# Substitutions in a minibinder against a Mut7-C RNAse domain-containing protein

The target, a Mut7-C RNAse domain-containing protein: MEAQPTFACDAMLGSLARWLRFAGFDTFYDPKLEDAQLAALARTQGRWLLTCDRRLAAKAGPRVLLLSGATVAQQVAELQSRLALSVDETRFFTRCSACNGEVVPVEREEVLHLVPPYVATHAPRFSRCTSCGKVYWPGTHEPRIRRTLQKLFLGLATD

The starting minibinder, 71 residues long: NEDELLYELLKAGFKSFESFKELFLEVVEEVKKKYPGISNEDIIQEAGVYFQEVYDIPEDVYEKIVKKVLQ

Folding the sequences together gives this model.
């Protein structure tokens, strides 16, 4: 099994970072971090630095990708063309969109007190971020997000 | 304030309060279909998960925008 690349996104790429996390990629994103700190973090942690800033890209070293796309779809296409990125649907929703922690299945009894009653009644399964504790369930939002992930990363039309 | 809410919508990628409202009502209908009989408050909360996750709209901002468009 081949190890997946890890990423660090500059402040302007928050949407890309969120979608990379939805797809299961370990993606660092902190818009408060200064450029030099971000570049150093990416280098020491072996992350691909993703940026729209030519000056940062010129300074950041060999593991940097300068992205020119205005939309997440364009940015993902650029990323895939340069890295030959392997995307695995079984990893969708295994990375926390909020904090980049791992999301793992949990027993409903562990989280029933943390969700609205209608969720407790109807949700068939639950997951939780091991770092920040955010609870996830397959709500009305998941099919929409999954279709978008399939379009962005797999080139699938969902109609 | 309305100008701040419009700024947040534009930042999230919507063109107007009307474009937000169109998608919001579509999502609300999906929620009603999935969870028959839940309260309006719970419908708004469930629909909000989509806007928070996909459009990165903070929950408190989302609630204010929803109040604005449902007036």
């Amino acid at each position: 099994m081949e190890a997946q690349p890890t990423f660090a996104c500059d402040a302007m790429l928050g949407s890309l970072a969120r979608w990379l996390r939805f797809a299961g990629f370990d993606t660092f994103y902190d818009p408060k971090l200064e450029d030099a700190q971000l570049a150093a973090l990416a280098r020491t942690q072996g992350r691909w630095l993703l940026t729209c800033d030519r000056r940062l890209a010129a300074k950041a070293g060999p593991r940097v990708l300068l992205l020119s796309g205005a939309t997440v779809a364009q940015q993902v296409a650029e990323l895939q063309s340069r890295l030959a990125l392997s995307v695995d649907e079984t990893r969708f929703f295994t990375r926390c969109s909020a904090c980049n922690g791992e999301v793992v299945p949990v027993e409903r009894e562990e989280v029933l007190h943390l969700v609205p009653p209608y969720v407790a009644t109807h949700a068939p399964r639950f997951s939780r971020c091991t770092s920040c504790g955010k609870v996830y369930w397959p709500g009305t939002h998941e099919p929409r997000i999954r279709r978008t992930l399939q379009k962005l990363f797999l080139g699938l039309a969902t109609d | 304030n309305e100008d701040e809410l419009l700024y947040e919508l534009l930042k999230a990628g919507f063109k107007s309060f009307e474009s937000f409202k169109e998608l919001f009502l579509e999502v609300v209908e999906e929620v009603k279909k999935k969870y028959p009989g839940i309260s309006n408050e719970d419908i708004i909360q469930e629909a909000g998960v989509y806007f928070q996750e996909v459009y990165d709209i903070p929950e408190d901002v989302y609630e204010k925008i929803v109040k604005k468009v449902l007036q």

The site combines target helices, carrying Arg18, Trp19, Tyr118, His122, Arg144 and Ile145, with loop residues Ser97, Gly139, Thr140 and His141 and the strand residue Lys134. It offers positive charges, aromatic rings and hydrogen-bonding groups, which the binder meets with helices 2 and 3 and their adjoining loops.

All structures and binding changes here are computed, and none is confirmed by measurement. Each design is made from, and compared with, the best so far, called the reference.

## Design 1: arginine in place of Lys34, leucine in place of Ile38

For this binder, Arg34 and Leu38 together are predicted to help binding. On helix 2, Lys34 lies against target Gly139 and Thr140, while arginine keeps only Thr140. In the following loop, leucine meets target Tyr118 as isoleucine does. Binder Glu46 and Tyr50 gain packing against target Thr140 and Ile145 respectively, although binder Tyr35 leaves target Tyr118. The interface may settle into a better fit, but neither substitution can take sole credit. Both enter the new reference.

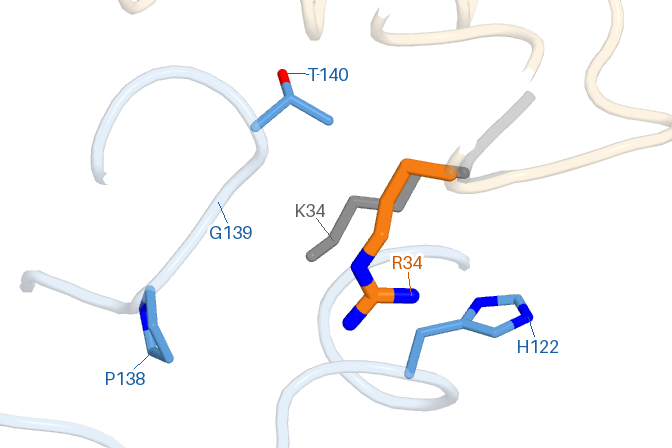
Arginine (orange) in place of binder Lys34 (gray), with target His122, Pro138, Gly139 and Thr140 in blue. These views use one predicted model apiece and draw its polar contacts as dashes; the text goes by what most predictions agree on, which may be fewer bonds.

## Design 2: glutamate in place of Arg34

For Glu34, the model expects binding to fall. Both side chains rest against target Thr140, so the contacts do not explain the loss. One possibility is that another negative charge is unwelcome near binder Glu30, a helical turn away. Arg34 stays.

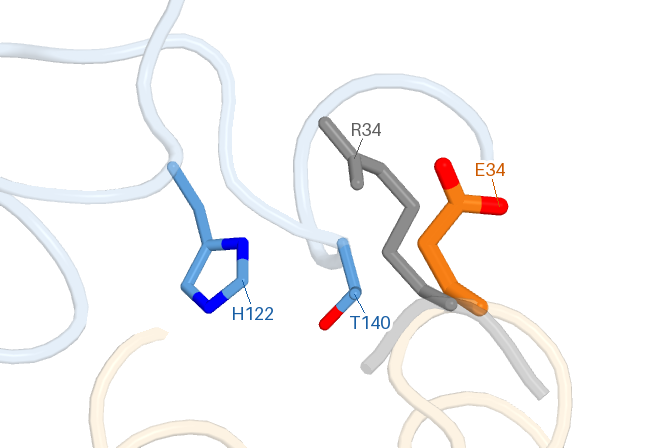
Glutamate in place of binder Arg34, with target His122 and Thr140.

## Design 3: glycine in place of Asp56

The predicted interface with Gly56 is worse than that of the reference. Asp56, in the loop after helix 3, lies against target Arg18 and forms a salt bridge with it, whereas glycine only grazes that residue. Losing the charge pair is the likely cost, and Asp56 is kept.

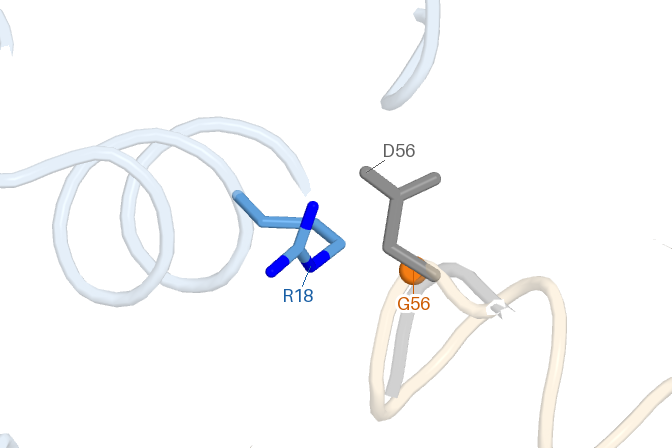
Glycine in place of binder Asp56, with target Arg18.

## Design 4: leucine in place of Val27

With Leu27, the binder is predicted to hold the target more tightly. Val27, on helix 2, hardly reaches target Arg144. Leucine packs against both Arg144 and His141 of the target and makes a backbone hydrogen bond with the histidine. Binder Glu26, Glu30 and Tyr35 also gain packing against target Arg144, His141 and Tyr118 respectively, though some contacts elsewhere lapse. Leucine's extra reach probably fills space that valine leaves open. This design becomes the reference.

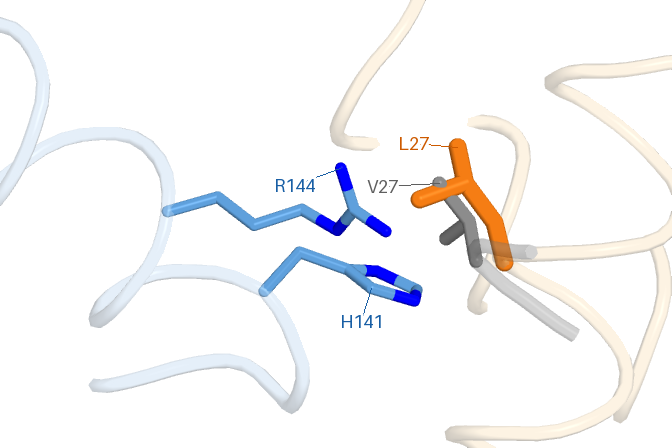
Leucine in place of binder Val27, with target His141 and Arg144.

## Design 5: alanine in place of Tyr50, leucine in place of Asp56

Against the reference, this variant is predicted to bind far more weakly. Tyr50, on helix 3, spans target His141, Arg144 and Ile145, while alanine reaches only His141. Leu56 touches target Arg18 but cannot replace the salt bridge. Lost aromatic packing and lost charge pairing may both contribute, and neither substitution is kept.

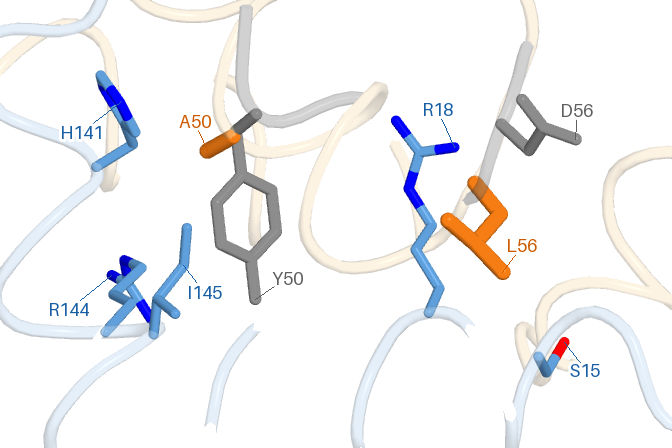
Alanine in place of binder Tyr50 and leucine in place of Asp56, with target Arg18, His141, Arg144 and Ile145.

## Design 6: phenylalanine in place of Glu26, serine in place of Leu38

Together, Phe26 and Ser38 are predicted to hinder binding greatly. In the reference, Glu26 on helix 2 forms a salt bridge with target Arg144, and Leu38 lies against target Tyr118. The variant cannot be placed reliably on the target, so its contacts are unknown. Removing both a charge partner and a hydrophobic contact is a plausible cause. The reference stands.

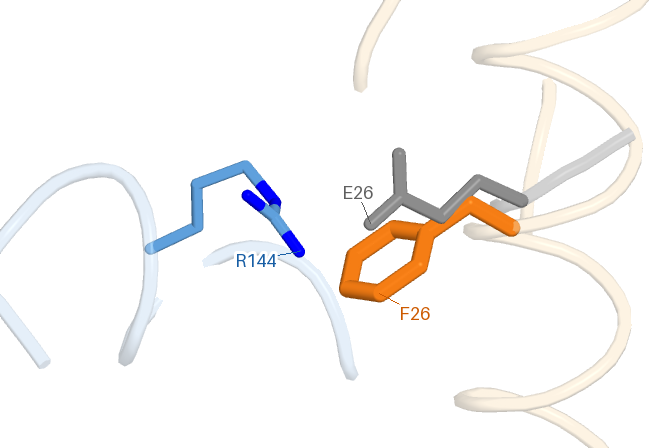
Phenylalanine in place of binder Glu26, with target Arg144.

## Design 7: valine in place of Leu27, lysine in place of Arg34

For Val27 with Lys34, the model expects binding to fall sharply. Valine still meets target Arg144 but loses the packing and hydrogen bond with His141. Lysine, like arginine, touches target Thr140. Binder Glu30 leaves target His141 and gains a salt bridge with target Arg147. The result fits design 4 in favoring leucine, though lysine's share is unresolved. Both reversions are dropped.

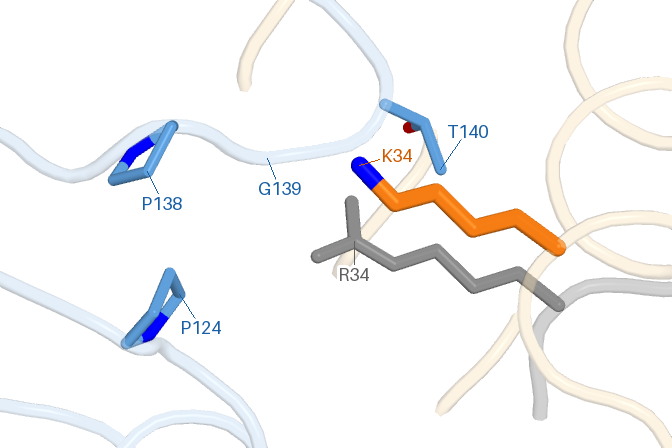
Lysine in place of binder Arg34, with target Pro124, Pro138, Gly139 and Thr140.

## Design 8: glycine in place of Ala47

The computed interface with Gly47 is far worse than that of the reference. Ala47, on helix 3, only brushes target His141, and glycine makes no lasting contact. The effect spreads, however: binder Leu27 loses its hold on target His141. Glycine makes helices more flexible, so alanine may matter by supporting the shape that presents its neighbors. Ala47 stays.

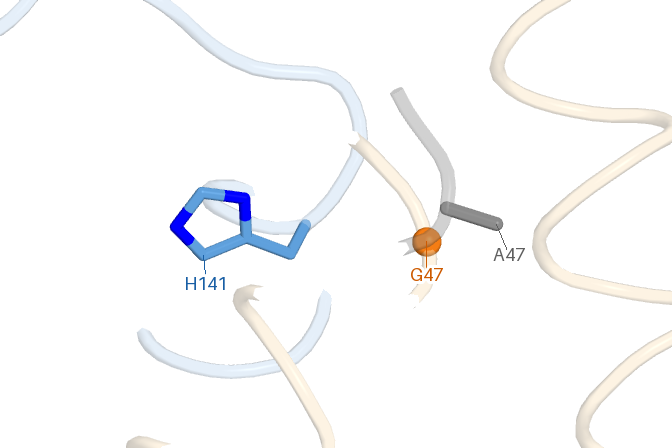
Glycine in place of binder Ala47, with target His141.

## Design 9: threonine in place of Val31, tryptophan in place of Glu53

With Thr31 and Trp53, the binder is expected to hold the target more loosely. On helix 2, threonine exchanges valine's packing against target Thr140 for a hydrogen bond. On helix 3, Glu53 has a salt bridge with target Lys134, a hydrogen bond to Ser97 and a backbone hydrogen bond with Arg18. Tryptophan trades these for packing against target Lys134, Tyr136, Trp137 and His141. Broader packing thus does not ensure a gain, although either substitution could be responsible. Neither is kept.

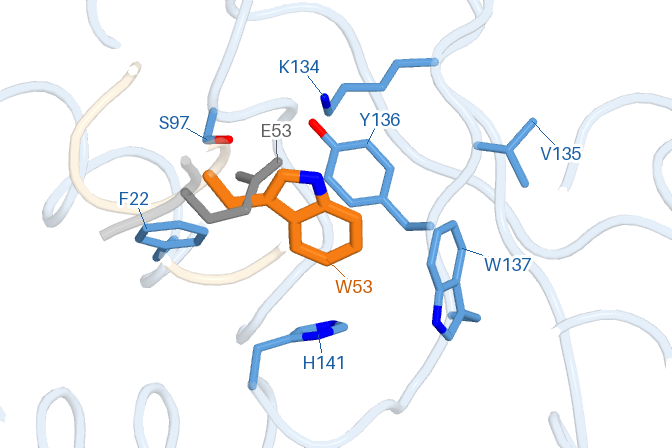
Tryptophan in place of binder Glu53, with target Ser97, Lys134, Tyr136, Trp137 and His141.

## Design 10: threonine in place of Val31

Compared with the reference, the variant with Thr31 alone has weaker predicted binding. Threonine now hydrogen-bonds to target His141 instead of packing against Thr140, and binder Leu27 loses its backbone bond with that histidine. Since threonine and valine are similar in shape, this position appears to prefer a methyl group to a hydroxyl. Threonine could therefore explain some or all of the loss in design 9. Val31 stays.

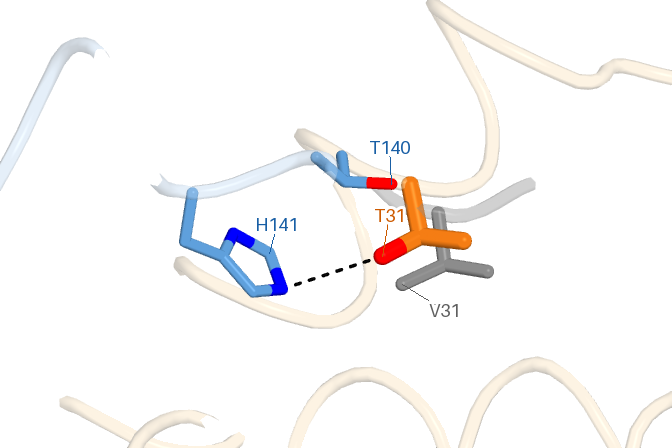
Threonine in place of binder Val31, with target Thr140 and His141.

## Design 11: isoleucine in place of Val31, aspartate in place of Glu53

For this binder, Ile31 with Asp53 strongly hinders modelled binding. Isoleucine retains the contact with target Thr140. Aspartate keeps the links to target Arg18 and Lys134 but loses Ser97, and binder Leu27 comes away from target His141. A shorter acid may lack reach, or a larger residue at 31 may crowd its neighbors. The pair cannot distinguish these causes and is discarded.

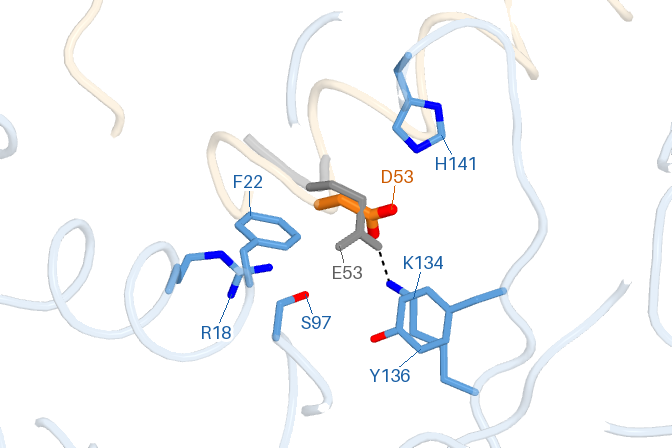
Aspartate in place of binder Glu53, with target Arg18, Ser97 and Lys134.

## Design 12: arginine in place of Glu46

For Arg46, the model expects binding to drop steeply. Glu46, on helix 3, packs against and hydrogen-bonds to target Tyr118 and Thr140, including the threonine's backbone. Arginine loses all of this and merely skims target His141, while binder Tyr35 and Leu38 lose target His122 and Tyr118 respectively. A long, positive hydrogen-bond donor probably cannot serve where a carboxylate accepts bonds. Glu46 stays.

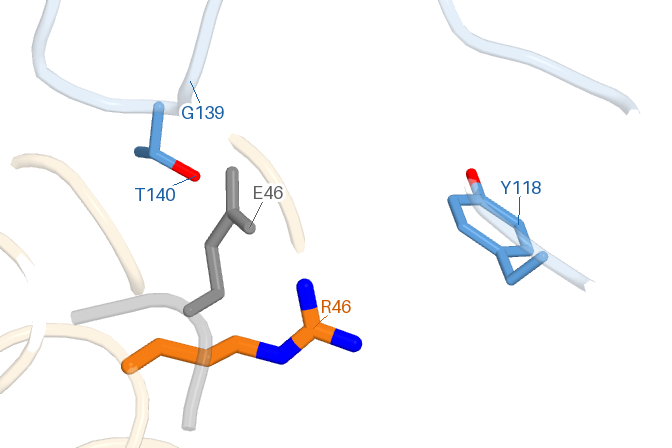
Arginine in place of binder Glu46, with target Tyr118, Gly139 and Thr140.

## Design 13: histidine in place of Glu46

The predicted interface with His46 is far poorer than that of the reference. Histidine makes only glancing contact with target Trp137, Gly139, Thr140 and His141, reproducing none of glutamate's hydrogen bonds. Because histidine is mostly neutral and shorter than arginine, the missing carboxylate is the simplest explanation for both results. The reference is unchanged.

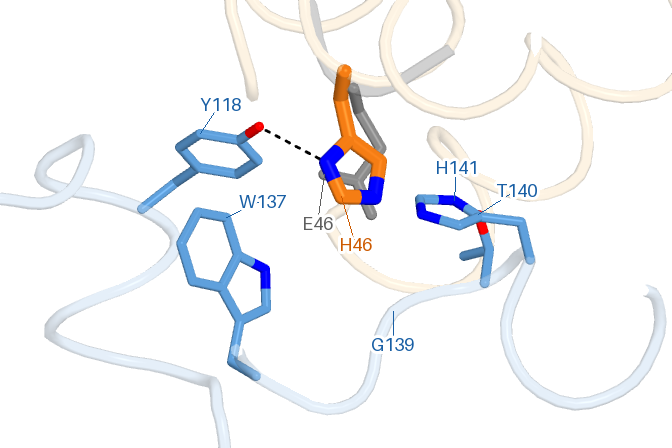
Histidine in place of binder Glu46, with target Tyr118, Trp137, Gly139, Thr140 and His141.

## Design 14: tyrosine in place of both Val31 and Ala47

With Tyr31 and Tyr47, the binder is predicted to hold the target far more loosely. The original small residues face target Thr140 and His141 respectively. No dependable bound arrangement emerges for the variant, so crowding by either ring is only an inference. Neither is kept.

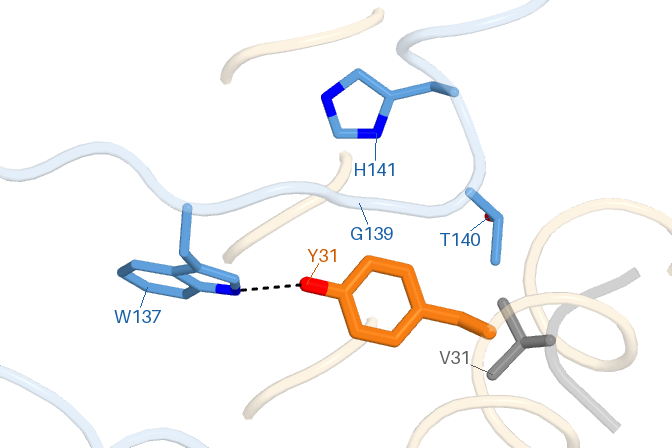
Tyrosine in place of binder Val31, with target Trp137, Gly139, Thr140 and His141.

## Design 15: valine in place of Leu27, asparagine in place of Glu53

Set beside the reference, this variant has much weaker computed binding. Valine loses target His141 and scarcely reaches Arg144. Neutral asparagine hydrogen-bonds to target Lys134 but gives up the salt bridge and the bonds with Ser97 and Arg18. Valine is already disfavored by design 4, so asparagine's own cost is uncertain. The reference stands.

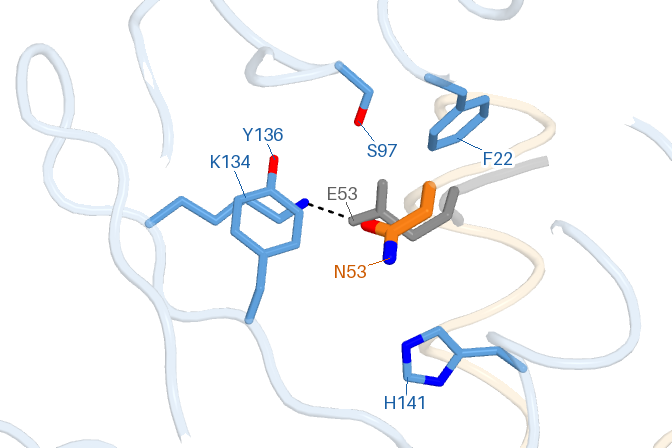
Asparagine in place of binder Glu53, with target Phe22, Ser97 and Lys134.

## Design 16: alanine in place of Arg34, methionine in place of Ala47

Together, Ala34 and Met47 are expected to hinder binding severely. Position 34 still meets target Thr140, and position 47 still just brushes target His141. Binder Glu26 loses packing against target Arg144, but other contacts appear, leaving the size of the loss unexplained. Methionine may strain the binder's own packing, or arginine's charge may be missed. Both substitutions are dropped.

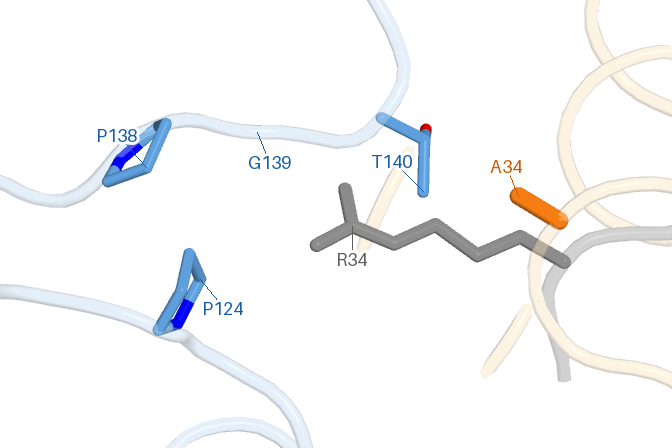
Alanine in place of binder Arg34, with target Pro124, Pro138, Gly139 and Thr140.

## Design 17: methionine in place of Glu26, aspartate in place of Glu53

For Met26 with Asp53, the model expects a large fall in binding. Methionine forfeits the salt bridge with target Arg144 and retains only a faint contact. Aspartate pairs with target Lys134 and touches Phe22, but loses the bonds with Ser97 and Arg18. Binder Leu27 and Glu30 also leave target His141. Either substitution may drive the loss, and neither is kept.

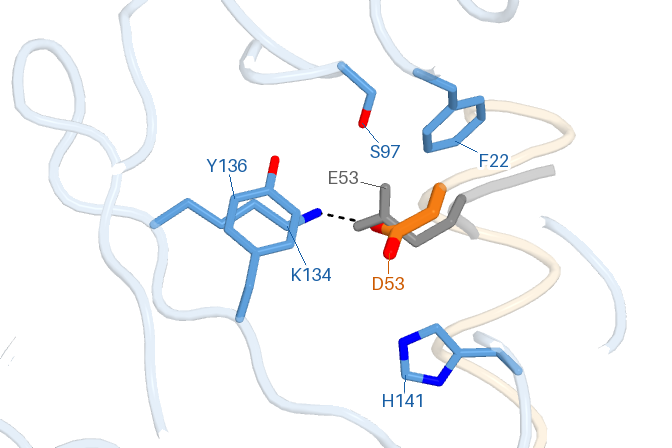
Aspartate in place of binder Glu53, with target Phe22, Ser97 and Lys134.

## The final design

The best overall is design 4, which carries Leu27, Arg34 and Leu38 and is predicted to bind far better than the starting binder.

Its sequence: NEDELLYELLKAGFKSFESFKELFLELVEEVKKRYPGLSNEDIIQEAGVYFQEVYDIPEDVYEKIVKKVLQ

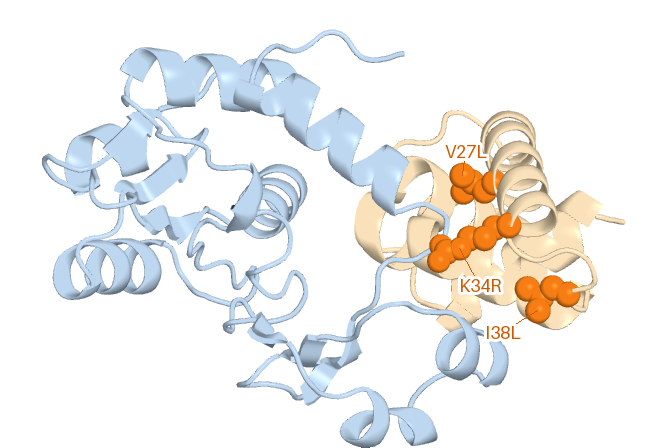
The final complex, with the target pale blue, the binder pale orange and the side chains that differ from the start as orange spheres.

## What this target wants from a binder

The predictions favor a close fit around target Thr140 and His141. Single substitutions support glutamate at binder position 46 for hydrogen bonding, leucine at 27 for reach, nonpolar valine at 31 and alanine at 47. They also favor aspartate at 56, opposite target Arg18, and arginine over glutamate at 34.

Paired substitutions give less certain support to glutamate at 26 beside target Arg144, glutamate at 53 between target Ser97 and Lys134, an aromatic ring at 50, and a hydrophobic residue at 38 against target Tyr118.

The predictions argue against replacing the carboxylate at 46, putting glycine at 47 or 56, and making 31 polar. More tentatively, they disfavor added bulk at 31 or 47 and a shorter or uncharged side chain at 53.